Researcher: A lone arginine among the site's helical residues offers a positive charge to a nanobody directed at the toxin ParE1 from Methylococcaceae.

The target sequence is: MGSYKLSKKARADLKRIWLYGVKTHGNQRAEQYHQGLLDRFAQIAEQPYLYQAVDNIRAGYRRSVYGTDSIYYRINGGIVEIMTILGHQDTEDWL

The starting nanobody is: QVQLQESGGGLVQAGGSLRLSCAASGSNVRINSAGWYRQAPGKEREFVAAIYSSGSTNYRDSVKGRFTISRDNAKNTVYLQMNSLKPEDTAVYYCAADISRGDDASVYWGQGTQVTVSS

A model of the two together, with the target as the first chain:
């Protein structure tokens, strides 16, 4: 099984996304989306090269899209590190 | 229901060529990215090649210059052209793809196709 870690930033992003989802869509839909993000992290960890490199954005990073969010990660020593999770507007701000 | 089906495997002599196909079936499916993986007996499954929605590609070093991944979006099909085959390329080849259906996306795997390269 592939393994992954969440950065401090990614943990904060995940909480922000969950809180936004609760306020906007209610607890049930927010929990489903949250689980979907966790499942995608596991998929990334199992097949890290299945998603495109985005060296033009940040050297060594790759991006997987889930729903409205982009998951930015890198591979370090065989371990997937989830670095940040950004929505479309957040991606423009972060870049 | 989404299914991936590989075809094109077989027995070939060293130096020969094979073309693998991976067709995605199901209604309203779109391939976001796809890759080929392989597993030899007693070894771990390894990455071979990937193609992305942008058209960009990535290859395992040992196959660069010999293998070419491509896709036909109209047919929802991904190809792996394998040239200059070597006995160490012998493996079961698996297609994997991240496939969207509406707002949902997930990774699907094919059942695999055997490639055997004889010396």
């Amino acid at each position: 099984m592939g393994s992954y870690k969440l950065s401090k930033k990614a943990r904060a992003d995940l909480k922000r996304i969950w809180l936004y989802g609760v306020k906007t869509h209610g607890n049930q839909r927010a929990e489903q989306y949250h689980q979907g993000l966790l499942d995608r992290f596991a998929q990334i960890a199992e097949q890290p090269y299945l998603y495109q490199a985005v060296d033009n954005i940040r050297a060594g990073y790759r991006r997987s899209v889930y729903g409205t969010d982009s998951i930015y990660y890198r591979i370090n020593g065989g371990i997937v590190e989830i670095m940040t999770i950004l929505g479309h507007q957040d991606t423009e701000d972060w870049l | 229901q989404v299914q991936l089906q590989e075809s094109g495997g077989g027995l070939v002599q060293a130096g020969g060529s094979l073309r693998l196909s991976c067709a995605a079936s199901g209604s309203n499916v779109r391939i976001n990215s796809a890759g080929w993986y392989r597993q030899a007996p007693g070894k771990e499954r390894e990455f071979v090649a990937a193609i992305y929605s942008s058209g960009s590609t990535n290859y395992r070093d040992s196959v660069k210059g010999r293998f070419t991944i491509s896709r036909d979006n109209a047919k929802n099909t991904v190809y792996l052209q394998m040239n200059s085959l070597k006995p160490e390329d012998t493996a079961v080849y698996y297609c994997a793809a991240d496939i969207s259906r509406g707002d949902d996306a997930s990774v699907y795997w094919g059942q695999g196709t055997q490639v055997t390269v004889s010396s």

How do they meet?

Modeller: Every structure and outcome here is a computed view of the interface, and none is a laboratory measurement. Numbering runs sequentially along each chain, without an antibody scheme. That arginine, target Arg40, forms a salt bridge with Asp98 in the binder's CDR3. Binder Tyr52 in CDR2 lies along target residues Tyr49 to Gln52, while framework residues Tyr37 and Trp109 meet target Gln47.

Researcher: What comes of Ser33Asn in CDR1 with Asp103Phe in CDR3?

Modeller: This candidate scores above the start and becomes the baseline. Binder Asn33 keeps serine's hydrogen bond to the backbone of target Leu50 and adds packing against that residue. Position 103 has no stable contact either way, and binder Ser56 gains a hydrogen bond to target Gln52. Neither mutation can be credited alone.

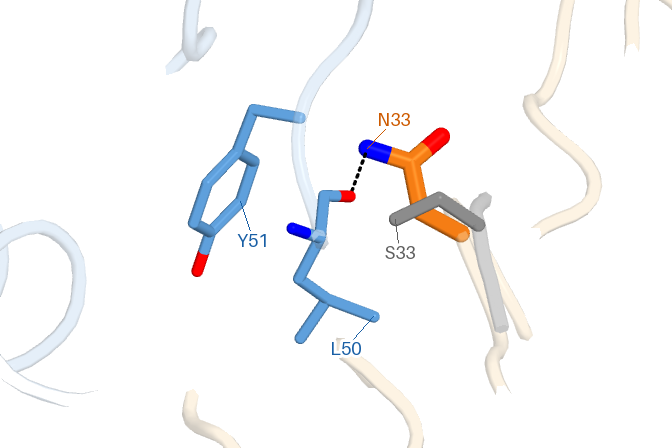
Ser33Asn is shown with the old side chain gray, the new one orange, and target Leu50 and Tyr51 blue. In every panel, a dashed line is a polar contact in that particular model; the description keeps to bonds found in a majority of the models.

Researcher: And Asn58Tyr in CDR2?

Modeller: It is expected to enhance affinity and is carried forward. Asparagine only grazes target Tyr49 and Arg62, whereas tyrosine rests against Tyr49. The larger ring probably turns a marginal contact into a useful one.

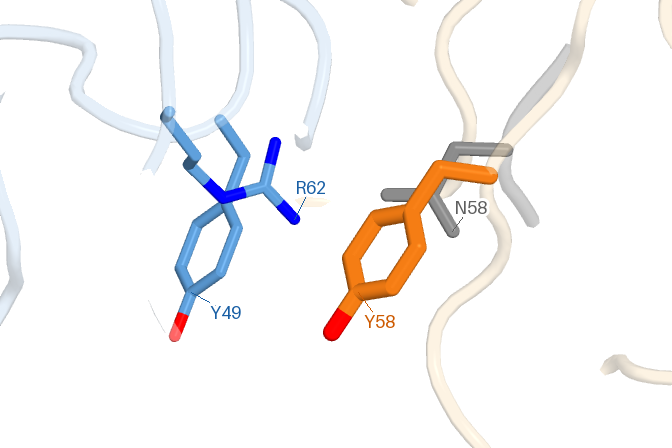
Asn58Tyr appears beside target Tyr49 and Arg62.

Researcher: How about Ala50Gln with Tyr52Ala, both in CDR2?

Modeller: The pair scores far below the baseline. Binder Tyr52 normally hydrogen-bonds to the backbone of target Tyr49 and covers target Leu50, Tyr51 and Gln52, while binder Ala50 just brushes Tyr49. The candidate cannot be placed reliably, so ring loss and crowding by glutamine are only possible causes.

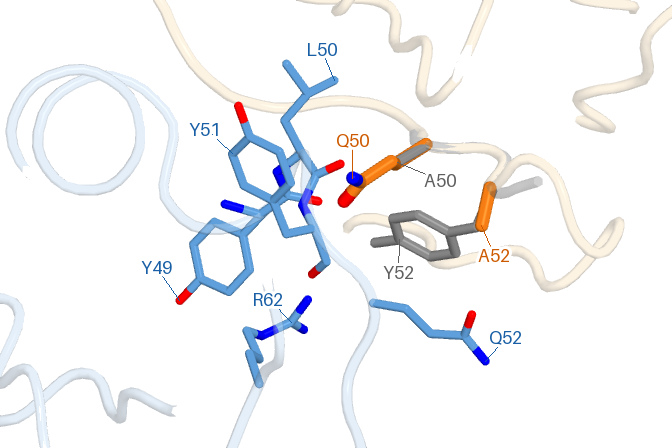
Tyr52Ala and Ala50Gln are laid onto the earlier pose, near target Tyr49 to Gln52.

Researcher: What about Asn33Ser with Tyr58Asp?

Modeller: Together they are expected to reduce affinity. Serine keeps the backbone bond to target Leu50 but loses the packing, and aspartate trades contact with target Tyr49 for a salt bridge to target Arg62. This pair alone cannot show which change is costly.

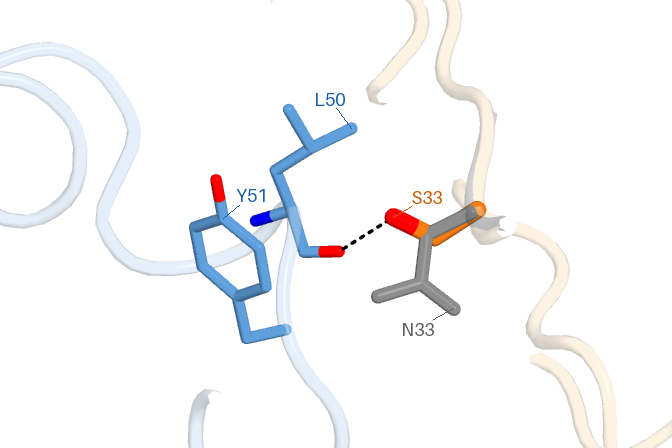
Asn33Ser is drawn with target Leu50 and Tyr51.

Researcher: And Asn33Ser with Val107Ala in CDR3?

Modeller: That scores below the baseline. Binder Val107 sits against target Gln43 and Leu50; alanine retains Gln43 and bonds to it through its own backbone, but no longer reaches Leu50. Both mutations thus strip packing from that leucine, a plausible cost. Binder Tyr37 also loses its hydrogen bond to target Gln47, although the backbone of binder Ala105 gains one to target Arg40.

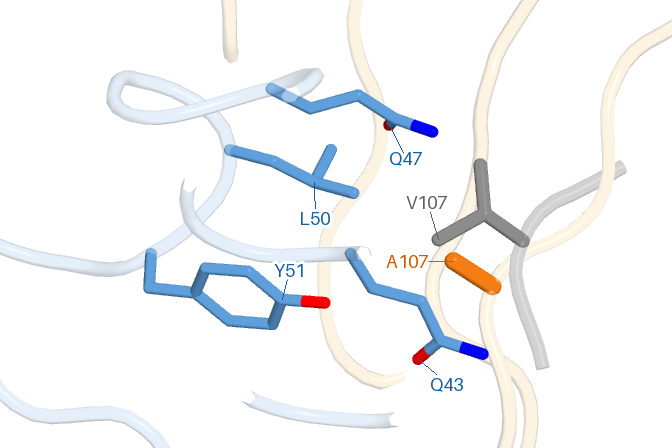
Val107Ala appears among target Gln43, Gln47, Leu50 and Tyr51.

Researcher: How does Ala34Gly in CDR1 fare with Ala105Ser in CDR3?

Modeller: It scores above the baseline, and both mutations stay. Position 34 remains at the fringe of target Leu50. Serine hydrogen-bonds to target Arg40, which alanine hardly contacts in the baseline. A hydroxyl suits arginine's hydrogen-bond donors, though its contribution is not isolated.

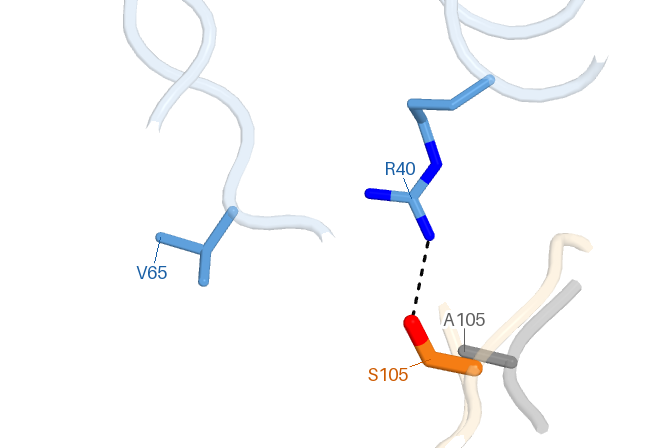
Ala105Ser is shown with target Arg40 and Val65.

Researcher: What does Tyr52Pro do?

Modeller: It is expected to reduce affinity sharply, and no dependable binding arrangement emerges. Proline cannot replace the ring's broad contact with target Leu50, Tyr51 and Gln52, and it may also distort CDR2.

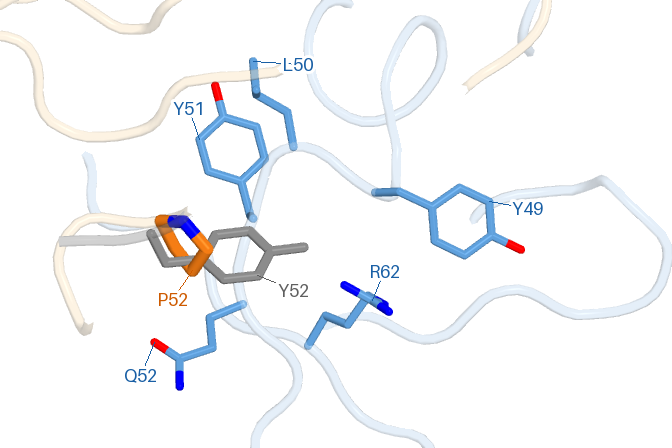
Tyr52Pro is superimposed on the earlier pose, beside target Tyr49 to Gln52.

Researcher: And Arg101Val in CDR3?

Modeller: It scores about level with the baseline, so arginine stays. Neither side chain holds a lasting contact with the target, which probably explains the indifference.

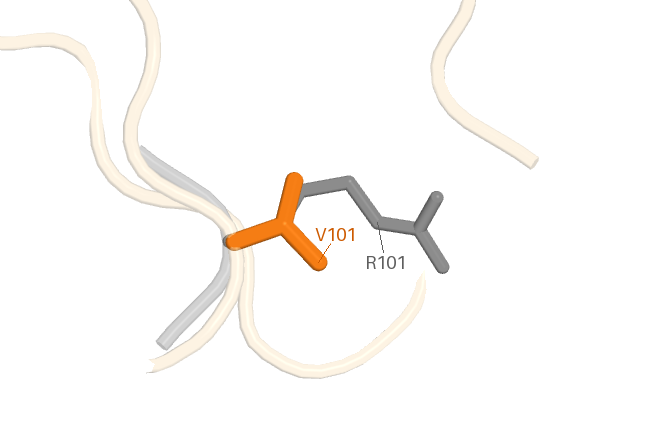
Arg101Val is shown with no target residue near enough to draw.

Researcher: What about Ser106Gly in the same loop?

Modeller: This mutation is expected to reduce affinity. Serine hydrogen-bonds to target Gln43, while glycine merely skims target Arg40 and Gln43. The missing bond, and perhaps a looser loop, could account for it.

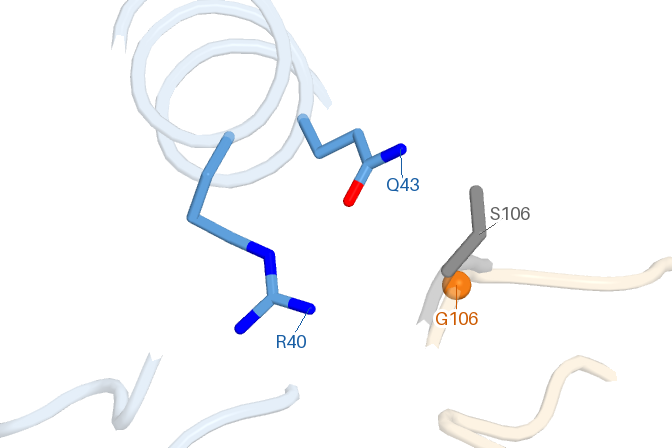
Ser106Gly appears beside target Arg40 and Gln43.

Researcher: How does Asp104Leu, also in CDR3, compare?

Modeller: It scores above the baseline and is kept. Aspartate scarcely reaches target Tyr66, but leucine nestles against target Tyr33 and Tyr66, whose rings likely suit a nonpolar neighbour better than a charge. Binder Phe103 now settles onto target Gly67 and Thr68 as well.

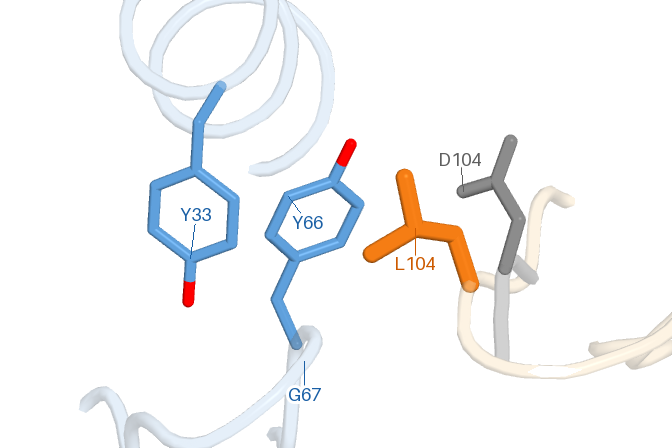
Asp104Leu is drawn with target Tyr33, Tyr66 and Gly67.

Researcher: And Phe103Asp with Val107Leu?

Modeller: The candidate scores below the baseline. Aspartate gives up the ring's packing against target Gly67 and Thr68, and leucine keeps target Gln43 but loses Leu50. Binder Asp98 also loses a hydrogen bond to target Tyr51. Either mutation could be responsible.

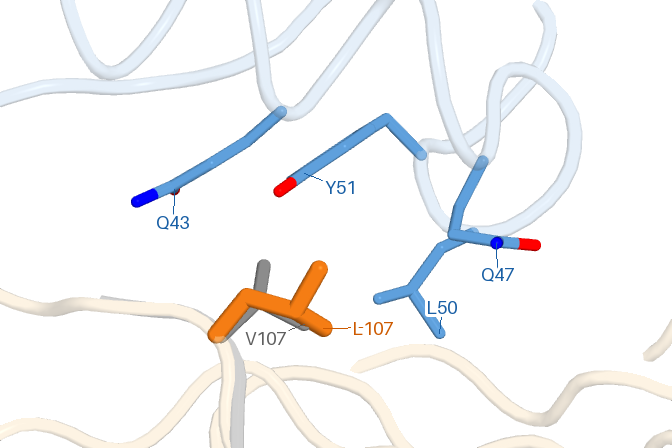
Val107Leu is shown among target Gln43, Gln47, Leu50 and Tyr51.

Researcher: What happens with Gly34Leu?

Modeller: Predicted affinity is essentially unchanged, and glycine remains. Even leucine only brushes target Leu50. Binder Ser106 loses its bond to target Gln43, and the contacts don't explain why that carries no clear cost.

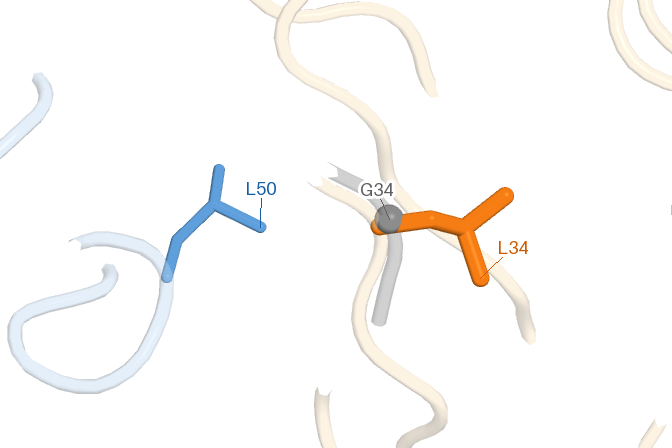
Gly34Leu appears with target Leu50.

Researcher: And Ser105Asn?

Modeller: It scores on a par with the baseline, which keeps serine. In place of serine's bonds to target Arg40, asparagine bonds to the backbone of target Val65 and Gly67 and leans on Tyr66. Binder Asp98 loses its bond to target Tyr51. Gains and losses may cancel.

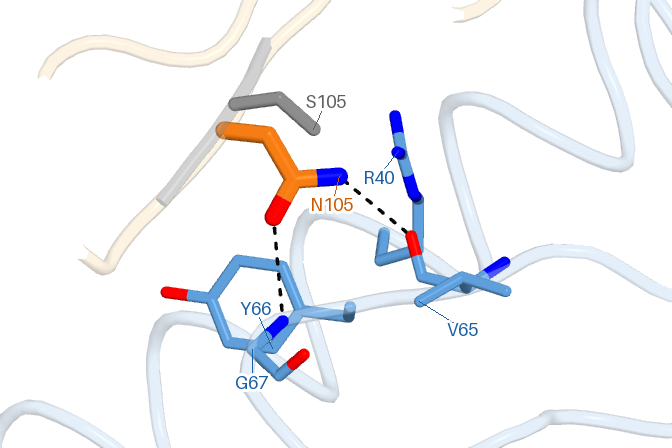
Ser105Asn is drawn with target Arg40, Val65, Tyr66 and Gly67.

Researcher: What about Tyr58Asp alone?

Modeller: It roughly matches the baseline, so tyrosine stays. The salt bridge to target Arg62 apparently compensates for lost packing against target Tyr49. That points to Asn33Ser as the cost when the two are paired, though the baseline has since changed.

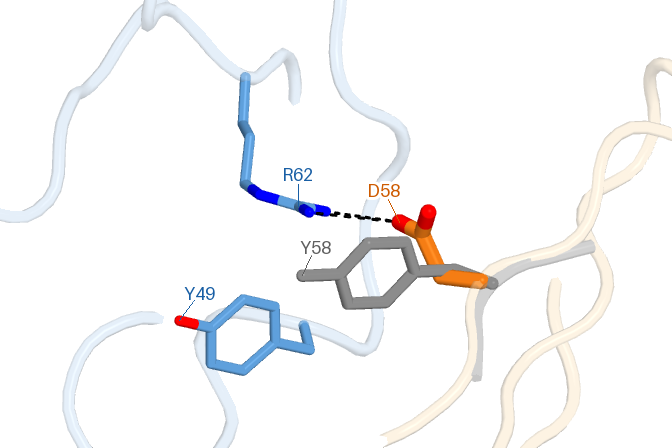
Tyr58Asp appears beside target Tyr49 and Arg62.

Researcher: How do Tyr52Val and Ser105Asp fare together?

Modeller: They score far below the baseline. Valine still touches target Tyr51 and Gln52 but loses Leu50 and the backbone bond to Tyr49. Aspartate, despite its charge, forfeits serine's bonds to target Arg40. Binder Tyr58 shifts from target Tyr49 to Gln52 and Ala53, and binder Asp98 leaves target Tyr51. This suggests a wider rearrangement that cannot be assigned to one mutation.

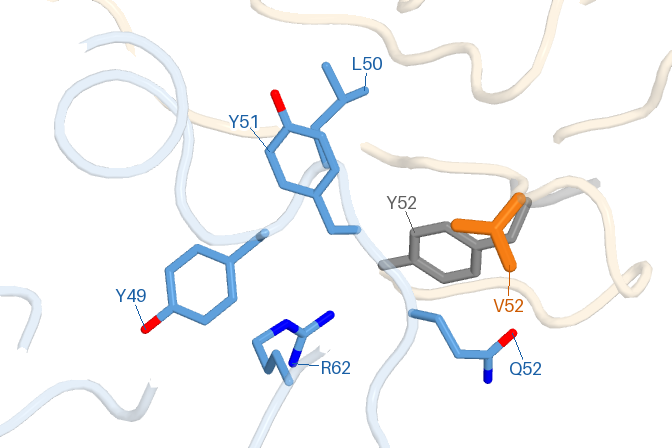
Tyr52Val is shown with target Tyr49 to Gln52 and Arg62.

Researcher: And Phe103Tyr with Val107Phe?

Modeller: These are expected to reduce affinity. Both keep the old packing, with tyrosine adding a bond to the backbone of target Thr68 and phenylalanine reaching target Gln47. However, binder Asp98 and Ser106 lose their bonds to target Tyr51 and Gln43, respectively. Extra bulk may displace the loop.

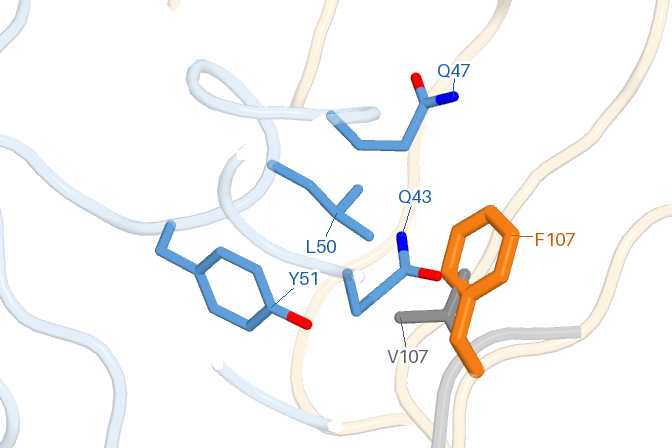
Val107Phe appears among target Gln43, Gln47, Leu50 and Tyr51.

Researcher: Which candidate is best overall?

Modeller: The one carrying Ser33Asn, Ala34Gly, Asn58Tyr, Asp103Phe, Asp104Leu and Ala105Ser. It scores far above the start, with a confidently predicted interface.

Its sequence is: QVQLQESGGGLVQAGGSLRLSCAASGSNVRINNGGWYRQAPGKEREFVAAIYSSGSTYYRDSVKGRFTISRDNAKNTVYLQMNSLKPEDTAVYYCAADISRGFLSSVYWGQGTQVTVSS

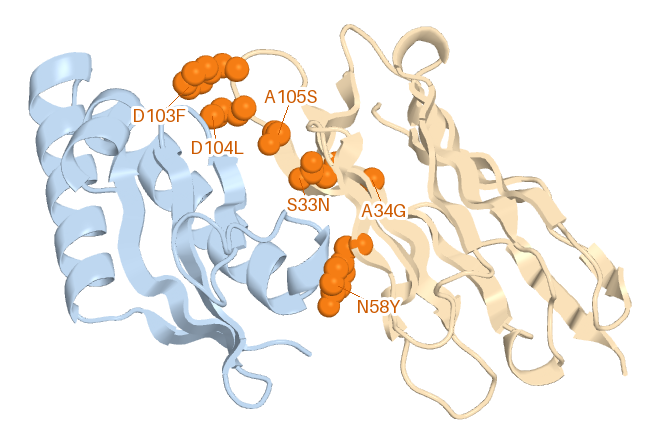
The whole complex shows the target in pale blue and the binder in pale orange, with side chains that differ from the start as orange spheres.

Researcher: What does this target want from a binder?

Modeller: The predictions favor covering target Tyr49 to Gln52, with binder Tyr52 at the centre and binder Asn33 and Val107 against target Leu50. Binder position 58 accepts either a ring against target Tyr49 or an acid facing target Arg62. Framework Tyr37, Phe47 and Trp109 add contacts but are never varied.

In CDR3, they favor nonpolar Leu104 against target Tyr33 and Tyr66, with Phe103 alongside. Polar residues complete the interface: binder Asp98 and Ser105 meet target Arg40, and binder Ser106 meets target Gln43. Asparagine also serves at 105, and positions 34 and 101 tolerate the changes tried.

They argue against replacing binder Tyr52, removing the hydroxyl at 106, or resizing Val107, although that last caution rests only on paired mutations.